# Fitting a minibinder to the CREB-binding protein bromodomain

Oily side chains gain from being buried, while charged and polar ones pay a price for leaving water unless they find a partner. This site on the bromodomain of human CREB-binding protein sets both kinds side by side: leucines, prolines, a valine and a phenylalanine lie among aspartates, arginines and a glutamine. A binder has to accommodate them all with one surface.

The target sequence: FKPEELRQALMPTLEALYRQDPESLPFRQPVDPQLLGIPDYFDIVKNPMDLSTIKRKLDTGQYQEPWQYVDDVWLMFNNAWLYNRKTSRVYKFCSKLAEVFEQEIDPV

The starting design, a 68-residue minibinder: PPDADDPNFLFFLRAMSEFVAAGGNPEALARMRREFRDAGLEDSDDRYARAMRNYLEQEAERLARQAQ

Predicted complex (target, then binder):
Amino acid sequence: FKPEELRQALMPTLEALYRQDPESLPFRQPVDPQLLGIPDYFDIVKNPMDLSTIKRKLDTGQYQEPWQYVDDVWLMFNNAWLYNRKTSRVYKFCSKLAEVFEQEIDPV
Amino acid sequence: PPDADDPNFLFFLRAMSEFVAAGGNPEALARMRREFRDAGLEDSDDRYARAMRNYLEQEAERLARQAQ
Repeated sequence: FKPEELRQALMPTLEALYRQDPESLPFRQPVDPQLLGIPDYFDIVKNPMDLSTIKRKLDTGQYQEPWQYVDDVWLMFNNAWLYNRKTSRVYKFCSKLAEVFEQEIDPV
Repeated sequence: PPDADDPNFLFFLRAMSEFVAAGGNPEALARMRREFRDAGLEDSDDRYARAMRNYLEQEAERLARQAQ
């Protein structure tokens, strides 16, 4: 797969996530544990991922195969489900994004 | 863990997202600072008001260094 072919095929699925408002807001930038006052975040989440990082990787050709992109999207979701309580808004927003993603990625 | 039910959490995340999307420049910073003030958060002890105040100071210092 050429990088531009992957970007053209996959970017619409990433844009679908960005369009979710307010659900995408916690995911648009890397989690900054010091800024948010959550110093245990990196003790629990070993491989952080967010929409801006995925976009940069897609724009700069860092994915060779579509499954690598899908793995990063699921890493982002799994991090949020792991760290946050099931009753929290971030957890519920994550579940909404996952629902949207499965609808968008399935035909690709 | 972040308290996503605190309305100041989403306010801060949206303000930060807009600041970055505008290019993180002095005009965007001034707009973000005005929004913070207009929301009545300048004197708040809320954790996300404090986080946003710290972010505004951090970005102001970064922009001042870049202007040299």

Every structure and binding outcome here comes from computational prediction, and none has been measured. Each round makes one mutation in the template, meaning the best design so far, and is judged against it.

## Round 1: F9Y

Predicted affinity is essentially unchanged by F9Y, in the binder's first helix. Phe9 rests against the target's Val90, and tyrosine does the same. The shared ring appears to do the work, with no evident benefit from the added hydroxyl. The template keeps Phe9.

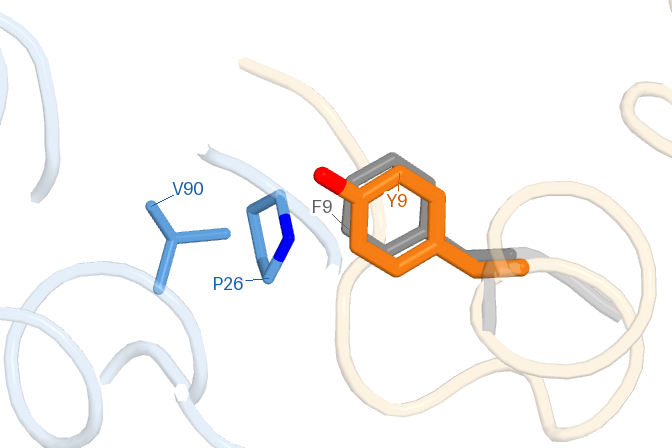
F9Y, with the old side chain in gray, the new one in orange, and the target's Pro26 and Val90 in blue. Dashes in these pictures mark polar contacts in a single prediction; the text counts only contacts that most of the models share.

## Round 2: A4W

With A4W, in the binder's opening loop, predicted affinity decreases. Ala4 touches the target's Arg89, while tryptophan also reaches Pro26, Val90 and Phe93.

The binder shifts, however. It gains contacts, including a salt bridge from its Asp5 to the target's Arg89, but its Leu10 leaves Arg89 and Phe93, and its Leu13 leaves Pro26. The bulky ring seems to win its place at the first helix's expense, and Ala4 stays.

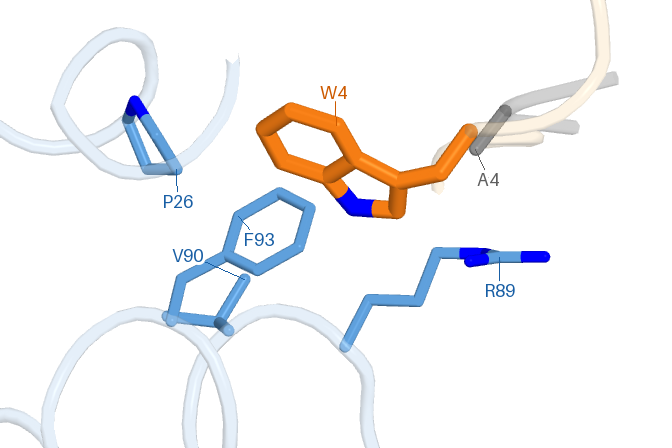
A4W beside the target's Pro26, Arg89, Val90 and Phe93, with the old binder laid onto the new pose.

## Round 3: M16Q

M16Q, in the first helix, increases predicted affinity. Met16 has no lasting contact with the target, and glutamine only grazes the target's Gln29. An amide may suit this polar neighbor better than an oily side chain does, though so faint a contact hardly explains the gain. Gln16 enters the template.

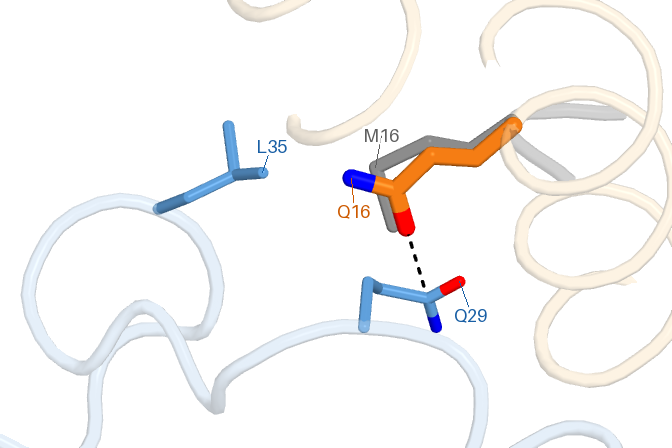
M16Q with the target's Gln29 and Leu35.

## Round 4: F12D

Predicted affinity decreases sharply when F12D puts an acid in the first helix. Phe12 lies against the target's Leu35, whereas the aspartate variant cannot be placed reliably on the target. A plausible reason is that a small, charged group makes a poor cover for leucine. Phe12 is retained.

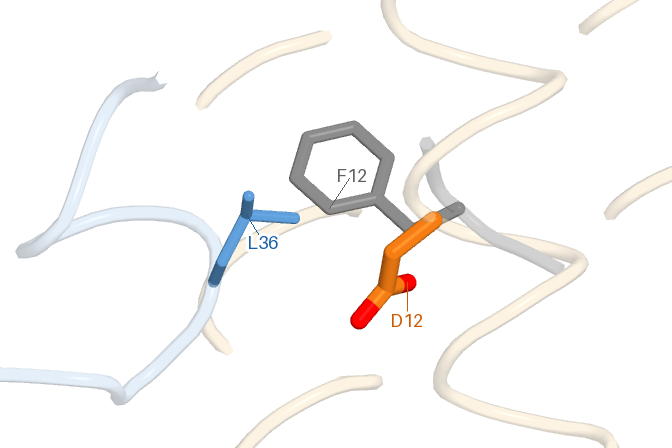
F12D and the target's Leu36, with the old binder superimposed on the new pose.

## Round 5: L10W

L10W enlarges a side chain in the first helix, and predicted affinity increases. Leu10 meets the target's Arg89 and Phe93. Tryptophan keeps those partners and extends across Leu25, Pro26 and Val90. Relative to the template, the binder also gains contacts from its Pro2 to the target's Tyr83 and from its Phe12 to Leu36.

The broad indole ring probably buries more of this largely nonpolar patch. Tryptophan reaches much the same patch in round 2 with the opposite result, so where the ring is anchored seems to matter. Trp10 is carried forward.

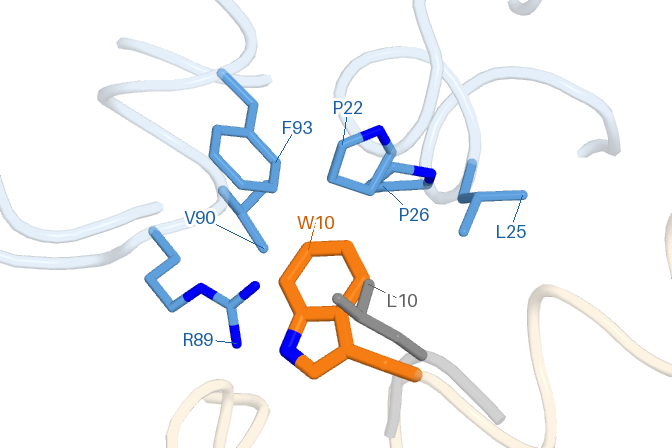
L10W among the target's Pro22, Leu25, Pro26, Arg89, Val90 and Phe93.

## Round 6: Q58R

A slight increase in predicted affinity follows Q58R, in the binder's third helix. Gln58 only brushes the target's Leu35, but arginine forms a salt bridge with the target's Asp32. Charge pairs must compete with water, which may be why the benefit is small. The template now carries M16Q/L10W/Q58R.

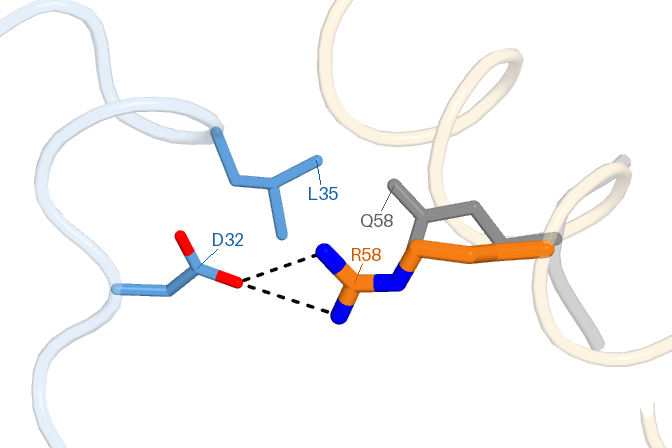
Q58R with the target's Asp32 and Leu35.

## Round 7: R58H

Changing the same position again with R58H decreases predicted affinity. The salt bridge to the target's Asp32 disappears, and histidine finds no stable partner, probably because it is shorter and mostly uncharged at neutral pH. The binder's Ala4 also loses a backbone hydrogen bond to the target's Arg89, and its Phe12 and Val20 part from Leu36 and Gln29, respectively. Arg58 stays.

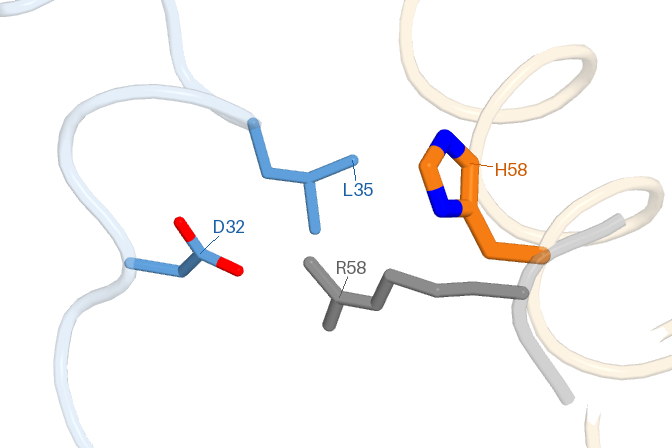
R58H alongside the target's Asp32 and Leu35.

## Round 8: V20Y

Predicted affinity decreases with V20Y, in the first helix. Valine and tyrosine both lean on the target's Gln29, while elsewhere the binder's Tyr48 loses touch with the target's Leu36. The long phenol side chain may be awkward to fit here, but the contacts do not settle the cause. The template keeps Val20.

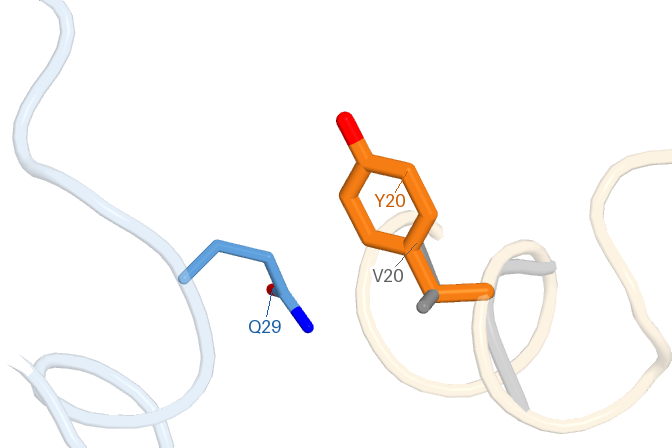
V20Y next to the target's Gln29.

## Round 9: R14W

R14W removes a positive charge from the first helix and decreases predicted affinity. Arg14 both pairs with the target's Asp21 and lies against its Leu25. Tryptophan preserves only the Leu25 contact.

The binder's Pro1 picks up the target's Pro26, Phe27 and Ala80, but its Phe9, Trp10 and Val20 lose Val90, Leu25 and Gln29, respectively. The salt bridge may help hold the whole helix in position. Arg14 remains.

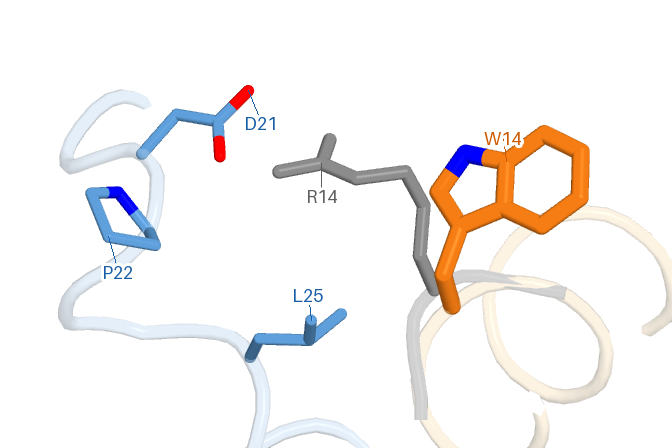
R14W with the target's Asp21, Pro22 and Leu25.

## Round 10: D5W

A large decrease in predicted affinity comes with D5W, in the opening loop. Asp5 only skims the target's Arg89, whereas tryptophan settles against it, and the binder's Pro1 reaches the target's Arg85.

In exchange, the backbone hydrogen bond between the binder's Ala4 and Arg89 breaks, and both Phe9 and Trp10 come away from the target's Val90. As with A4W, bulk in this loop appears to unseat the neighboring helix. The mutation is dropped.

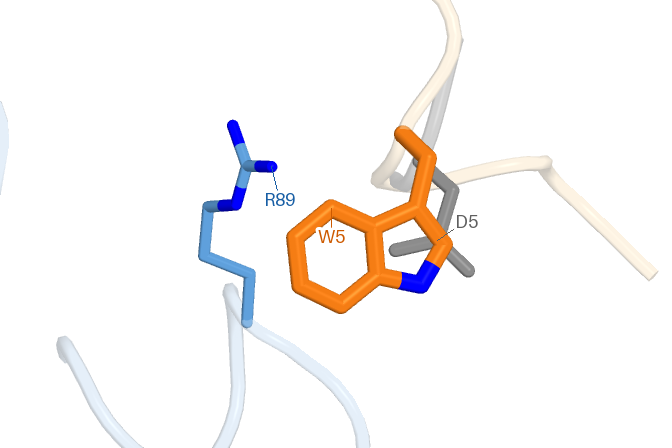
D5W beside the target's Arg89.

## Round 11: V20H

V20H leaves predicted affinity about where it is. Histidine keeps valine's contact with the target's Gln29 and adds a hydrogen bond to it, which may merely replace one with water. The binder's Tyr48 again loses the target's Leu36, so that loss alone is unlikely to explain the V20Y result. The template is unchanged.

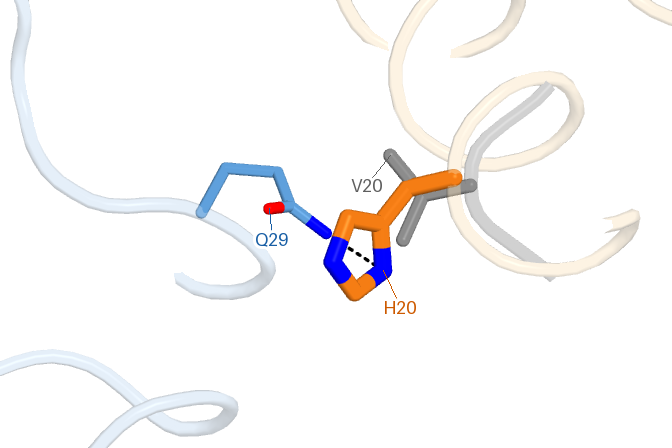
V20H with the target's Gln29.

## Round 12: W10L

When W10L restores the starting leucine, predicted affinity decreases. The side chain still meets the target's Arg89 and Phe93 but gives up Leu25, Pro26 and Val90. The backbone hydrogen bond to Arg89 passes from the binder's Ala4 to its Asp5, and its Phe12 and Tyr48 both lose the target's Leu36. The larger ring evidently still matters with Arg58 present, and Trp10 stays.

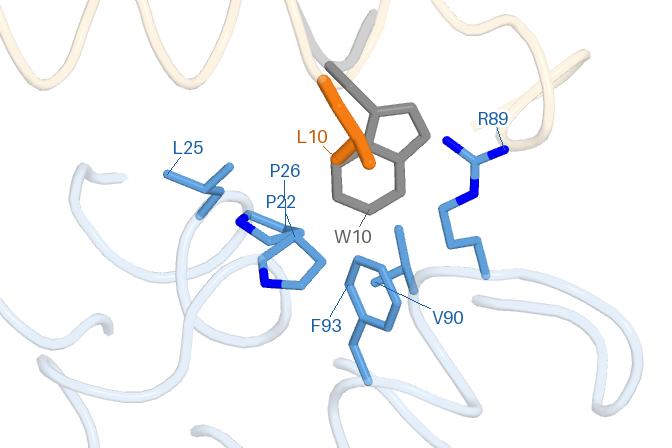
W10L among the target's Pro22, Leu25, Pro26, Arg89, Val90 and Phe93.

## Round 13: Q16H

Q16H, in the first helix, greatly decreases predicted affinity. In the current template Gln16 sits against the target's Gln29, and so does histidine, leaving the drop unexplained by the contacts. Gln16 is kept.

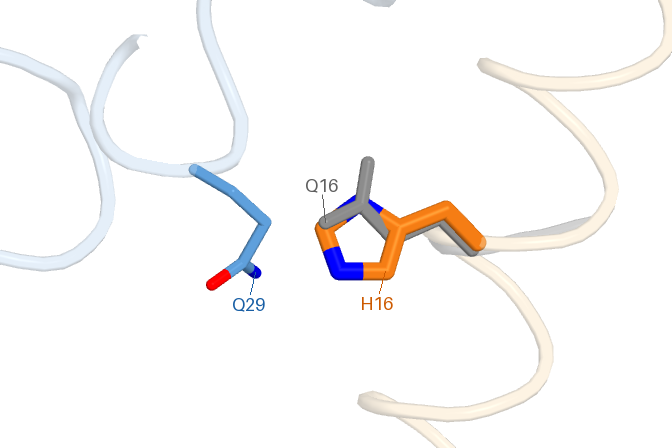
Q16H next to the target's Gln29.

## Round 14: R47N

Predicted affinity decreases steeply with R47N, in the third helix. Arg47 hydrogen-bonds to the backbone of the target's Leu36 and Gly37. With asparagine, the prediction yields no dependable binding arrangement. Asparagine can donate hydrogen bonds too, but it lacks the charge and is probably too short to span the gap. The template retains Arg47.

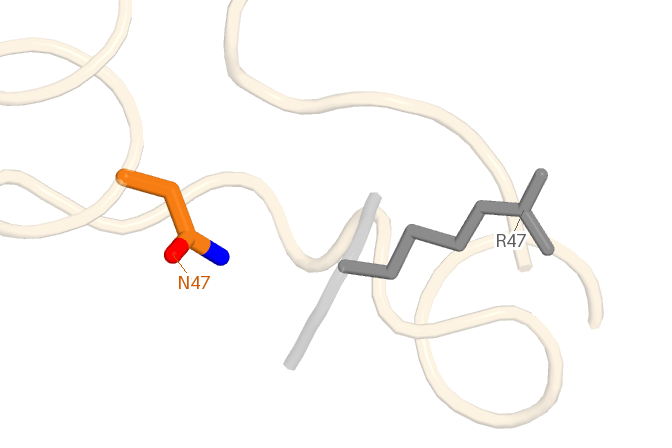
R47N with the old binder laid onto the new pose and no target residue near enough to draw.

## The resulting design: L10W/M16Q/Q58R

The best design overall is L10W/M16Q/Q58R. Its interface is modelled with confidence, and its predicted affinity is far above that of the start.

Its sequence: PPDADDPNFWFFLRAQSEFVAAGGNPEALARMRREFRDAGLEDSDDRYARAMRNYLEREAERLARQAQ

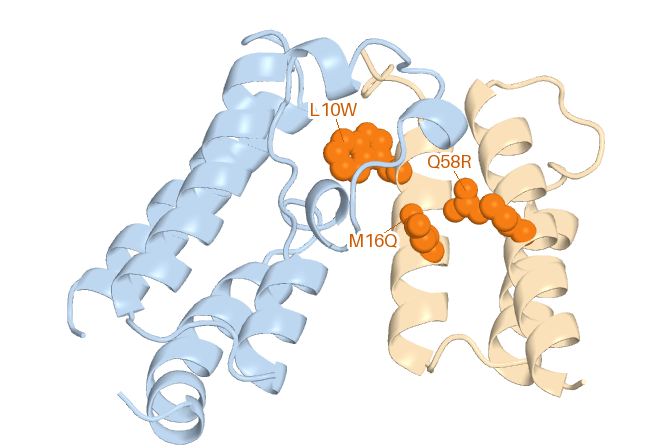
The whole complex, with the target in pale blue, the binder in pale orange and the L10W/M16Q/Q58R side chains as orange spheres.

## What this target wants from a binder

The predictions favor a first helix with a broad nonpolar face. Tryptophan at binder position 10 spans the target's patch from Leu25 and Pro26 to Val90 and Phe93, and phenylalanine at 12 covers Leu35 and Leu36. Position 9 accepts phenylalanine or tyrosine. The binder's Leu13, Tyr48, Ala51 and Tyr55 add further packing, and its Ser17 hydrogen-bonds to the target's Arg28, though no round tests these positions.

Around that face, the predictions prefer long, positively charged side chains: Arg14 for the target's Asp21, Arg47 for the backbone of Leu36 and Gly37, and, with a smaller benefit, Arg58 for Asp32. Beside the target's Gln29, they favor glutamine over methionine or histidine at position 16, and valine or histidine over tyrosine at 20.

They disfavor tryptophan at loop positions 4 and 5, an acid at 12, and the uncharged replacements tried for the arginines. In these models, a larger side chain tends to pay off when it adds to the interface without displacing the contacts already there.